# Fitting a nanobody to an acidic site on uridine diphosphate glucose pyrophosphatase

This site on uridine diphosphate glucose pyrophosphatase posed a problem of mixed chemistry. A glutamate-rich helix lay beside loops offering aliphatic side chains and exposed backbone, with an arginine and a lysine interrupting the negative charge. A binder had to cover the nonpolar surface without stranding the charged groups around it.

Target sequence: MNFKNLKEVPFSPSIYIKPKRFTYESRGKNYTWDFIEAKDSVSVLLYHKSLESFVFVRQFRIPLWYHQNNDETYKENANMGYTIELCSGLVDKNLSLEEIAREECVEELGFLPKELEKIGDYYTGFGSGVSKQSFYYAEVDEEDKIAQGGGVDGEQIEAVYVKVCEYESFIKEQIRTPLLDFAYLWFMKHHFKMR

Starting nanobody, 118 residues: EVQLVESGGGLVQPGGSLTLSCAASGSINKKTYMAWYRQAPGKKRELVAGIFPHGSTDYADSVKGRFTISRDNAKNSVYLQMNSLRAEDTAVYYCAVFNAGSPTYKHWGQGTLVTVSS

Co-folded model of the target and the binder:
């Protein structure tokens, strides 16, 4: 991604980053704990049956770019700042988790899945900003594609199709969290036939 | 069941304009993605434009800058303004609604013919 005039500016109060500070006494000592109030999320492992492929999202993340820019061992390339992720959305209190999962699949990938299978609920960020992430699995085929995908409201999200048999070689050079590899292994255990 | 009625198709010269309308009868909740598709003879039906419940829009590359989708939630209606029409836009245009909260519900209109011919 080409930047123009990218620079750090002084941080002021934000509607996106909500810091909290708690104080407490334990065993005669006073403590302080700082953290960020985080939102929960829903993620979908989307499998395209006819293509025998996962459909992931690739997107640019300024915090990842910042981390890489400050790493003297990192060599700049065309993937700097880019992640491979599951299709995901933030939890809205007005929608069920399944409604969010389906809406995000349409918005980001263009597919409307008919059925969702719950993989599980997982927590992240225990030290500094706890978020619960609910994982779903969905199967689609080309007739389920109802929109272009690529995100909404100025989002620039790229759909990436990865054949199941090519996952390990593909992902080797990609930036991801362990949750992507977990979802892959979950699929291999529960839905992949090795015959 | 939702019933969709398209109108506004017709014959128009290249460079001309048309407005398609689609009125929905029956219950449509606010979580409905509404879209226009088209099908030319011998081709697969393709997305033209869509509009999400919150107002964000989605366009096929071939129509960006020429077509505009809008919705009127009070009237349960979706509109497609088509400008700078070309011969390649000739097709039957279908209105469709999709509901993410009720999986697999798809409702299609009967279609309206648009012919762009000099």
């Amino acid at each position: 991604m080409n930047f123009k005039n990218l620079k750090e500016v002084p941080f002021s109060p934000s509607i996106y980053i909500k810091p909290k500070r708690f104080t407490y006494e334990s065993r005669g000592k006073n403590y302080t704990w700082d953290f960020i109030e985080a939102k929960d999320s829903v993620s979908v492992l989307l499998y395209h049956k006819s293509l025998e492929s996962f459909v992931f999202v690739r997107q640019f993340r300024i915090p990842l770019w910042y981390h890489q820019n400050n790493d003297e061992t990192y060599k700049e390339n065309a993937n700097m700042g880019y992640t491979i992720e599951l299709c995901s959305g933030l939890v809205d209190k007005n929608l069920s988790l399944e409604e969010i999962a389906r809406e995000e699949c349409v918005e980001e990938l263009g597919f409307l899945p008919k059925e969702l299978e719950k993989i599980g609920d997982y927590y992240t960020g225990f030290g500094s900003g706890v978020s619960k992430q609910s994982f779903y699995y969905a199967e689609v085929d080309e007739e389920d594609k109802i929109a272009q995908g690529g995100g909404v409201d100025g989002e620039q999200i790229e759909a990436v199709y990865v054949k199941v048999c090519e996952y390990e070689s593909f992902i080797k050079e990609q930036i991801r969290t362990p949750l992507l590899d977990f979802a892959y292994l979950w699929f291999m255990k529960h839905h992949f036939k090795m015959r | 069941e939702v019933q969709l009625v398209e109108s506004g198709g017709g014959l128009v010269q290249p460079g001309g304009s048309l407005t398609l309308s689609c009125a929905a009868s029956g219950s449509i909740n606010k979580k409905t993605y509404m879209a226009w598709y088209r099908q030319a003879p011998g081709k697969k039906r393709e997305l033209v434009a869509g509009i999400f419940p919150h107002g964000s829009t989605d366009y096929a590359d071939s129509v960006k800058g020429r077509f505009t989708i809008s919705r009127d939630n009070a009237k349960n209606s979706v509109y497609l303004q088509m400008n700078s029409l070309r011969a390649e836009d000739t097709a039957v245009y279908y209105c469709a609604v999709f509901n993410a909260g009720s999986p697999t519900y798809k409702h299609w209109g009967q279609g309206t013919l648009v012919t762009v011919s000099s």

Numbering runs sequentially along each chain and follows no antibody scheme. Nothing here rests on binding measurements; structures and effects alike were predicted.

In the starting model, binder Lys31, Phe52 and Ala100 met the helix, while binder Tyr33, Tyr37, Leu47, Asp58 and Phe98 gathered along target residues Ile146 to Gln148. A script chose the mutations, and each variant was built on and compared with the incumbent, the best design so far.

## 1. p.Tyr33Val

The CDR1 mutation p.Tyr33Val reduced predicted binding. The tyrosine had rested against target Ile146 and Ala147, and valine may have been too short to cover them. The variant could not be placed reliably on the target, so that explanation remained an inference.

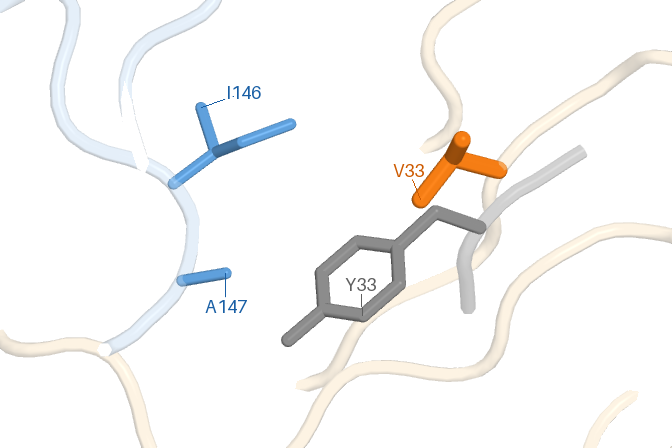
The p.Tyr33Val site beside target Ile146 and Ala147, with the old side chain gray, the new one orange and target residues blue. Dashes in these pictures mark polar contacts in a single prediction; the text goes by what most predictions agree on, which may be fewer bonds.

## 2. p.Lys31Arg

With p.Lys31Arg, also in CDR1, predicted binding improved, and this variant became the incumbent. Both side chains lay against target Leu95, but the salt bridge moved from target Glu99 to Glu103, a turn along the helix. Since the charge was conserved, the benefit probably came from arginine's reach and broad guanidinium group.

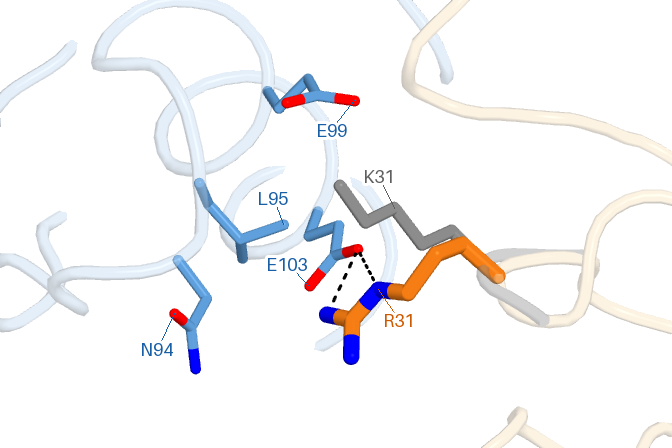
The p.Lys31Arg site with target Asn94, Leu95, Glu99 and Glu103.

## 3. p.Ala100His

In CDR3, p.Ala100His left predicted binding essentially unchanged and was not retained. Alanine had touched target Arg102 and Glu103, with a backbone hydrogen bond to Arg102. Histidine gave up Arg102, leaned on target Glu103 and Val106, and hydrogen-bonded to Glu107 and, backbone to backbone, Glu103. Elsewhere, binder Ser56 bonded to the target Asp153 backbone, while binder Phe98 left target Leu112. Gains and losses apparently cancelled.

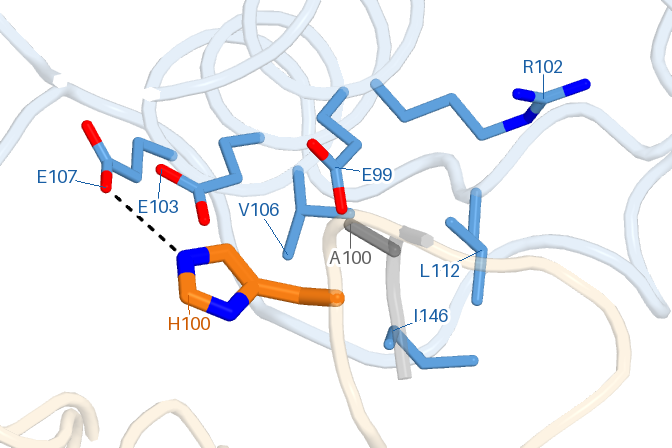
The p.Ala100His site among target residues including Arg102, Glu103, Val106 and Glu107.

## 4. p.Tyr33Thr

The mutation p.Tyr33Thr was predicted to be very harmful. No dependable arrangement of the complex emerged. Threonine kept a hydroxyl but lacked the ring, suggesting that the broad aromatic surface was what suited target Ile146 and Ala147.

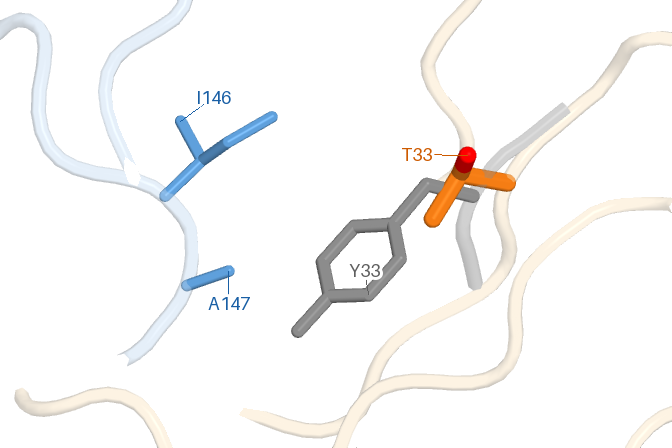
A view of p.Tyr33Thr with target Ile146 and Ala147.

## 5. p.His54Asp and p.Ser56Thr

Together, the CDR2 mutations p.His54Asp and p.Ser56Thr greatly reduced predicted binding. Binder His54 had only grazed target Glu107, Val152 and Asp153, whereas binder Ser56 had touched Val152 and hydrogen-bonded to Asp153. A new carboxylate might have been repelled here, or threonine's methyl might have crowded the loop. The variant's position was uncertain, and neither mutation was tested alone.

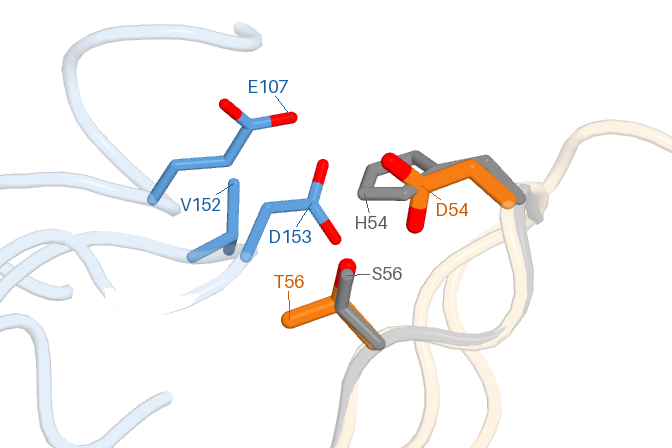
Both p.His54Asp and p.Ser56Thr near target Glu107, Val152 and Asp153, with the variant superimposed on the earlier design's pose.

## 6. p.Tyr33Trp and p.Asn99Asp

Predicted binding fell sharply when p.Tyr33Trp was combined with p.Asn99Asp in CDR3. Tryptophan still covered target Ile146 and Ala147, while aspartate found no stable partner where asparagine had brushed target Leu112. Binder Asp58 gained a hydrogen bond to the target Gly149 backbone, but binder Leu47 and Ala100 lost their packing against target Gln148 and Arg102, respectively. Either the larger ring or the added charge could have been responsible.

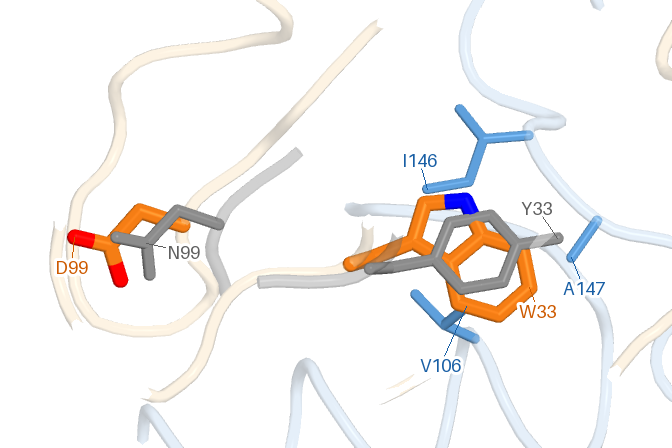
The p.Tyr33Trp and p.Asn99Asp sites with target Val106, Ile146 and Ala147.

## 7. p.Gly101Tyr

The CDR3 mutation p.Gly101Tyr brought a large reduction in predicted binding. Glycine had made only glancing contact with target Glu99, and the variant gave no trustworthy model of the complex. The loop may have lacked room for a ring, or needed glycine's backbone freedom.

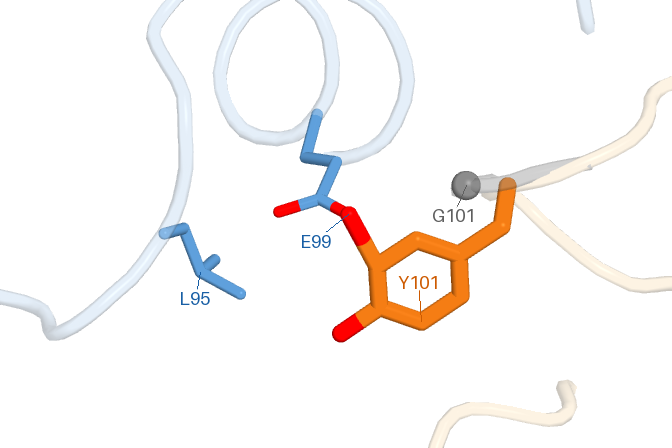
A view of p.Gly101Tyr with target Leu95 and Glu99.

## 8. p.Ala100Tyr

The mutation p.Ala100Tyr was predicted to be helpful and was carried forward. Tyrosine preserved alanine's contacts with target Arg102 and Glu103, including the backbone hydrogen bond, and extended to target Glu99 and Leu112. Binder Arg31 added a salt bridge to target Glu99 and a hydrogen bond to the target Asn94 backbone, and binder Thr104 met target Lys114. Unlike histidine, tyrosine enlarged the footprint without surrendering Arg102, which may explain the difference.

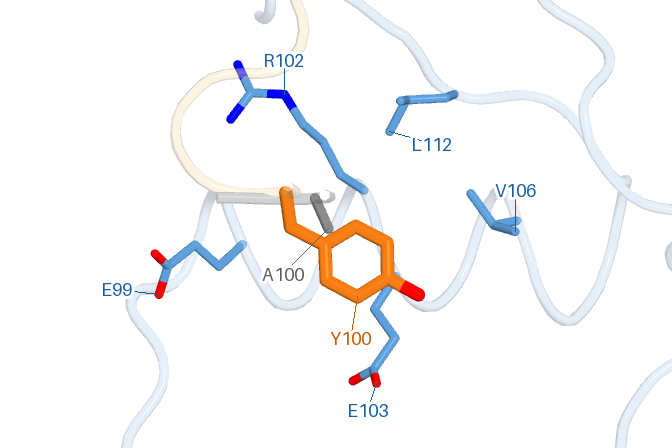
The p.Ala100Tyr site with target Glu99, Arg102, Glu103, Val106 and Leu112.

## 9. p.Ser56Ala and p.Pro103Tyr

Pairing p.Ser56Ala with p.Pro103Tyr in CDR3 reduced predicted binding. Alanine stayed against target Val152 but had no hydroxyl to offer Asp153. Proline had nestled against target Arg102, Leu112 and Lys114, whereas tyrosine made no lasting contact. Binder Arg31 also lost its bond to target Asn94. Either mutation, or both, could have caused the decline.

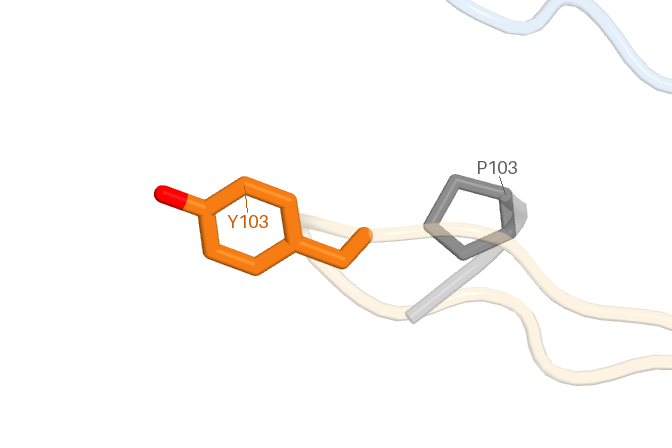
The p.Pro103Tyr site, with the old binder superimposed on the new pose and no target residue near enough to draw.

## 10. p.Tyr59Asn

In CDR2, p.Tyr59Asn was predicted to be harmless but brought no clear gain, so the incumbent stayed. Tyrosine had scarcely reached target Gln148; asparagine hydrogen-bonded to it through its own backbone, while binder Thr104 slipped off target Lys114. The side chain at this position seemed to matter little.

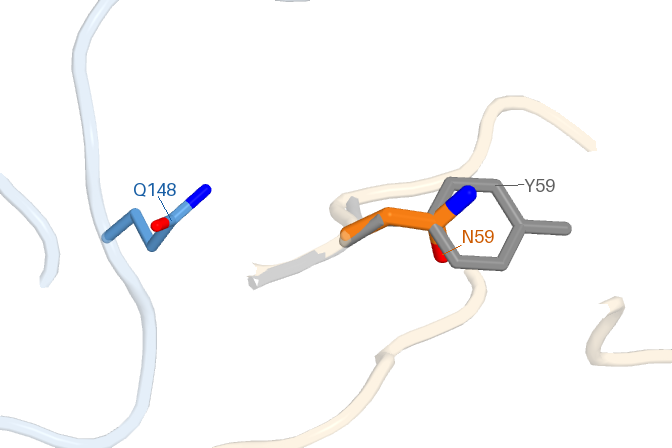
A view of p.Tyr59Asn beside target Gln148.

## 11. p.Thr104Val and p.Lys106Glu

The CDR3 pair p.Thr104Val and p.Lys106Glu improved predicted binding, and both entered the incumbent. Threonine had touched only target Lys114; valine, with a methyl replacing the hydroxyl, also met target Arg102 and Leu112. Binder Lys106 had lacked a steady partner in the previous incumbent, whereas glutamate formed a salt bridge with target Lys114.

Neighbouring contacts shifted too. Binder Pro103 left the surface, the binder Gly101 backbone bonded to target Arg102, and binder Ser102 hydrogen-bonded to target Glu98 and Arg102. Nonpolar packing and charge complementarity were both plausible contributors, but their shares could not be separated.

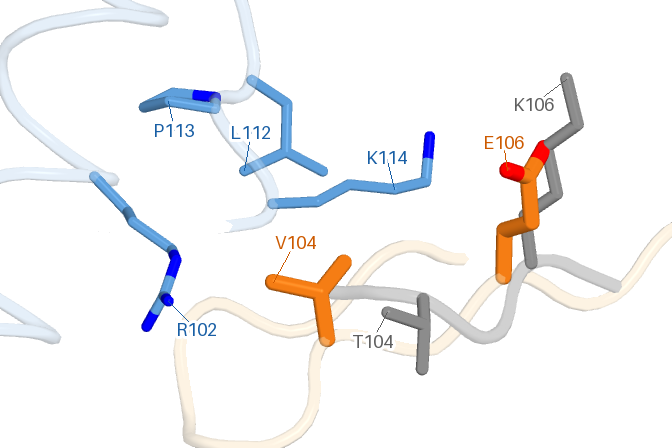
The p.Thr104Val and p.Lys106Glu sites with target Arg102, Leu112, Pro113 and Lys114.

## 12. p.Ser56Arg

On its own, p.Ser56Arg was predicted to be harmful. Arginine remained against target Val152 but lost serine's hydrogen bond to Asp153 and made no salt bridge in return. A new bond from the binder Tyr59 backbone to target Gln148 evidently did not compensate. A short hydroxyl seemed to fit this aspartate better than a long cation did.

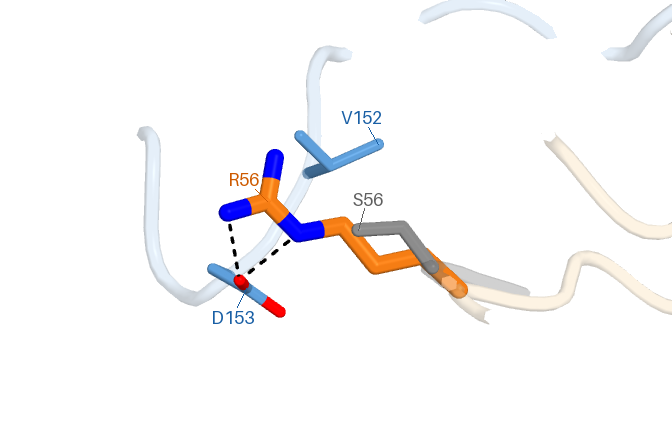
The p.Ser56Arg site with target Val152 and Asp153.

## 13. p.Pro53Val

Predicted binding was reduced by p.Pro53Val in CDR2. Proline had only skimmed target Glu103, valine held no persistent contact, and binder Tyr33 gained packing against target Val106. These contacts did not explain the loss; proline may have helped to hold the loop's shape.

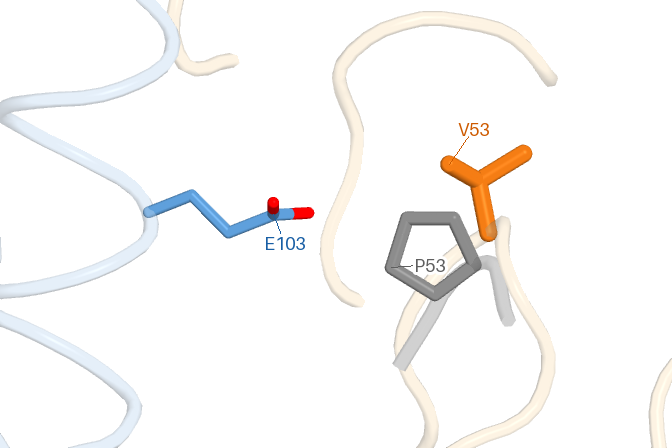
A view of p.Pro53Val with target Glu103.

## 14. p.Ser56Arg and p.Gly101Ser

Combining p.Ser56Arg with p.Gly101Ser lowered predicted binding. Arginine abandoned target Asp153, bonded to the backbones of target Glu107 and Gly151, and lay against Gly151 and Val152. The new serine engaged target Glu99, replacing glycine's backbone bond to target Arg102. Binder Arg31, Tyr59 and Tyr105 gained polar contacts, but binder Phe52 left target Val152 and binder Ser102 lost its bonds to the helix. The new interactions appeared to be worth less than those displaced.

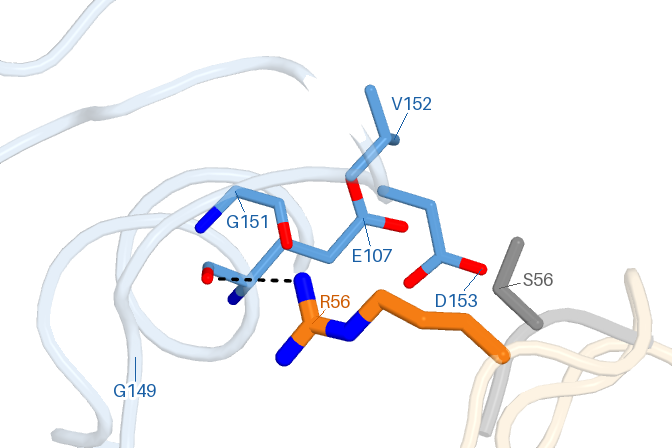
The p.Ser56Arg site with target Glu107, Gly149, Gly151, Val152 and Asp153.

## 15. p.Ser56Arg and p.Pro103Gly

The variant carrying p.Ser56Arg and p.Pro103Gly showed greatly reduced predicted binding. Arginine again kept target Val152 and lost Asp153, while neither proline nor glycine held the target steadily. Binder Phe52, Tyr100 and Ser102 parted from target Val152, Glu99 and Glu98, respectively. The drop exceeded that for arginine alone, so glycine may have loosened CDR3.

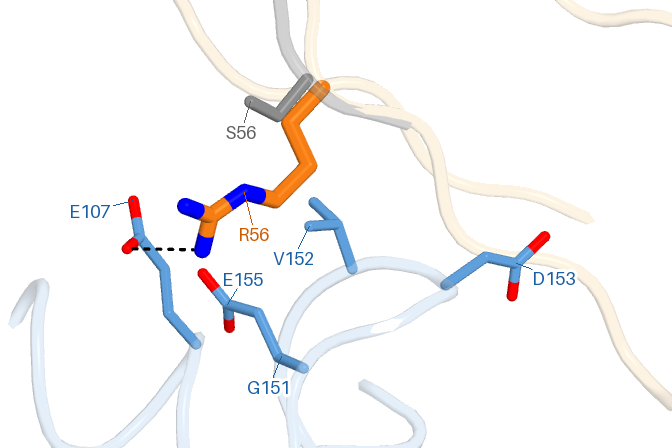
A view of p.Ser56Arg with target Glu107, Gly151, Val152, Asp153 and Glu155.

## 16. p.Tyr33Val

Repeated on the current incumbent, p.Tyr33Val was predicted to be very harmful. Valine reached target Ile146 but not Ala147, and binder Tyr37 lost its hydrogen bond to the Ile146 backbone, although binder Asp58 now touched Ala147. The ring at binder position 33 probably helped to seat the neighbouring framework as well.

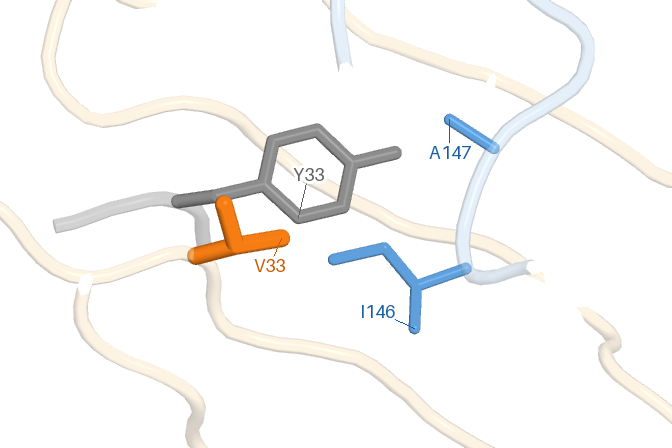
The p.Tyr33Val site next to target Ile146 and Ala147.

## 17. p.Tyr33Val and p.Ser56Arg

With p.Tyr33Val and p.Ser56Arg together, predicted binding dropped steeply. Valine retained only target Ile146, and arginine traded serine's contacts for bonds to the backbones of target Gly149 and Gly151. Binder Tyr37 again lost its hydrogen bond, binder Phe52 exchanged target Val152 for Ala147, and binder Tyr100 left target Glu99. Each mutation had been unfavorable alone, and neither rescued the other.

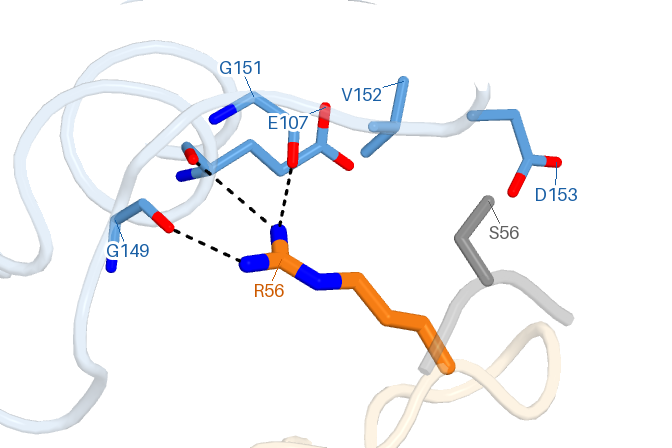
The p.Ser56Arg site among target Glu107, Gly149, Gly151, Val152 and Asp153.

## 18. p.Tyr33Thr

In this background, p.Tyr33Thr once more reduced predicted binding severely. The complex could not be modelled with confidence. Presumably the additions in CDR3 could not replace tyrosine's coverage of target Ile146 and Ala147.

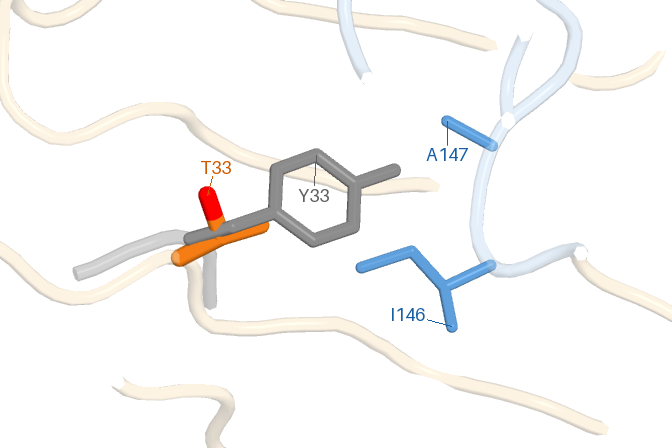
The p.Tyr33Thr site beside target Ile146 and Ala147.

## The final design and what the target favored

The best design was variant 11, carrying p.Lys31Arg, p.Ala100Tyr, p.Thr104Val and p.Lys106Glu. Its predicted binding was greatly improved over the start, and its interface was modelled with confidence.

Final sequence: EVQLVESGGGLVQPGGSLTLSCAASGSINKRTYMAWYRQAPGKKRELVAGIFPHGSTDYADSVKGRFTISRDNAKNSVYLQMNSLRAEDTAVYYCAVFNYGSPVYEHWGQGTLVTVSS

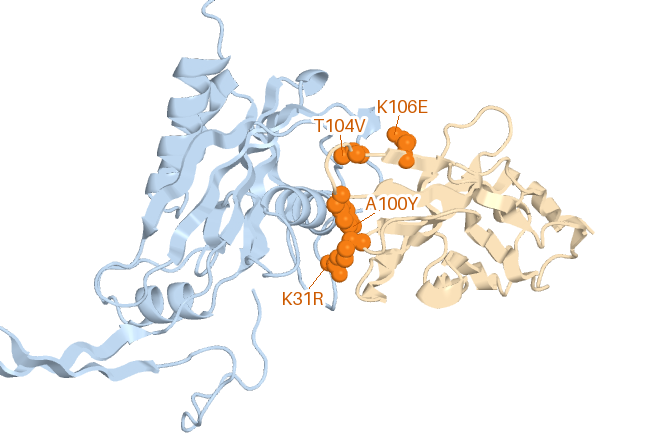
The whole final complex, with the target pale blue, the binder pale orange and side chains that differ from the start shown as orange spheres.

Along the target helix, the predictions favored a long cation, binder Arg31, paired with target Glu103, and a broad aromatic, binder Tyr100, spanning target Glu99, Arg102, Glu103 and Val106. Around target Leu112 and Lys114, they favored nonpolar Val104 and acidic Glu106 on the binder, tested only as a pair.

At the target loop from Ile146 to Asp153, they favored the ring of binder Tyr33 over Ile146 and Ala147, and the small hydroxyl side chain of binder Ser56 beside Asp153. Binder Leu47, Phe52 and Phe98 supplied further packing, and binder Tyr37 and Asp58 bonded to target backbone, though none of these was varied.

The predictions argued against small branched residues at binder position 33, arginine at 56 and a bulky ring at 101. They also suggested keeping binder Pro53 and, less directly, Pro103, despite their scant contact in the final model. New contacts offered no assurance of improved predicted binding when they came at the expense of established ones.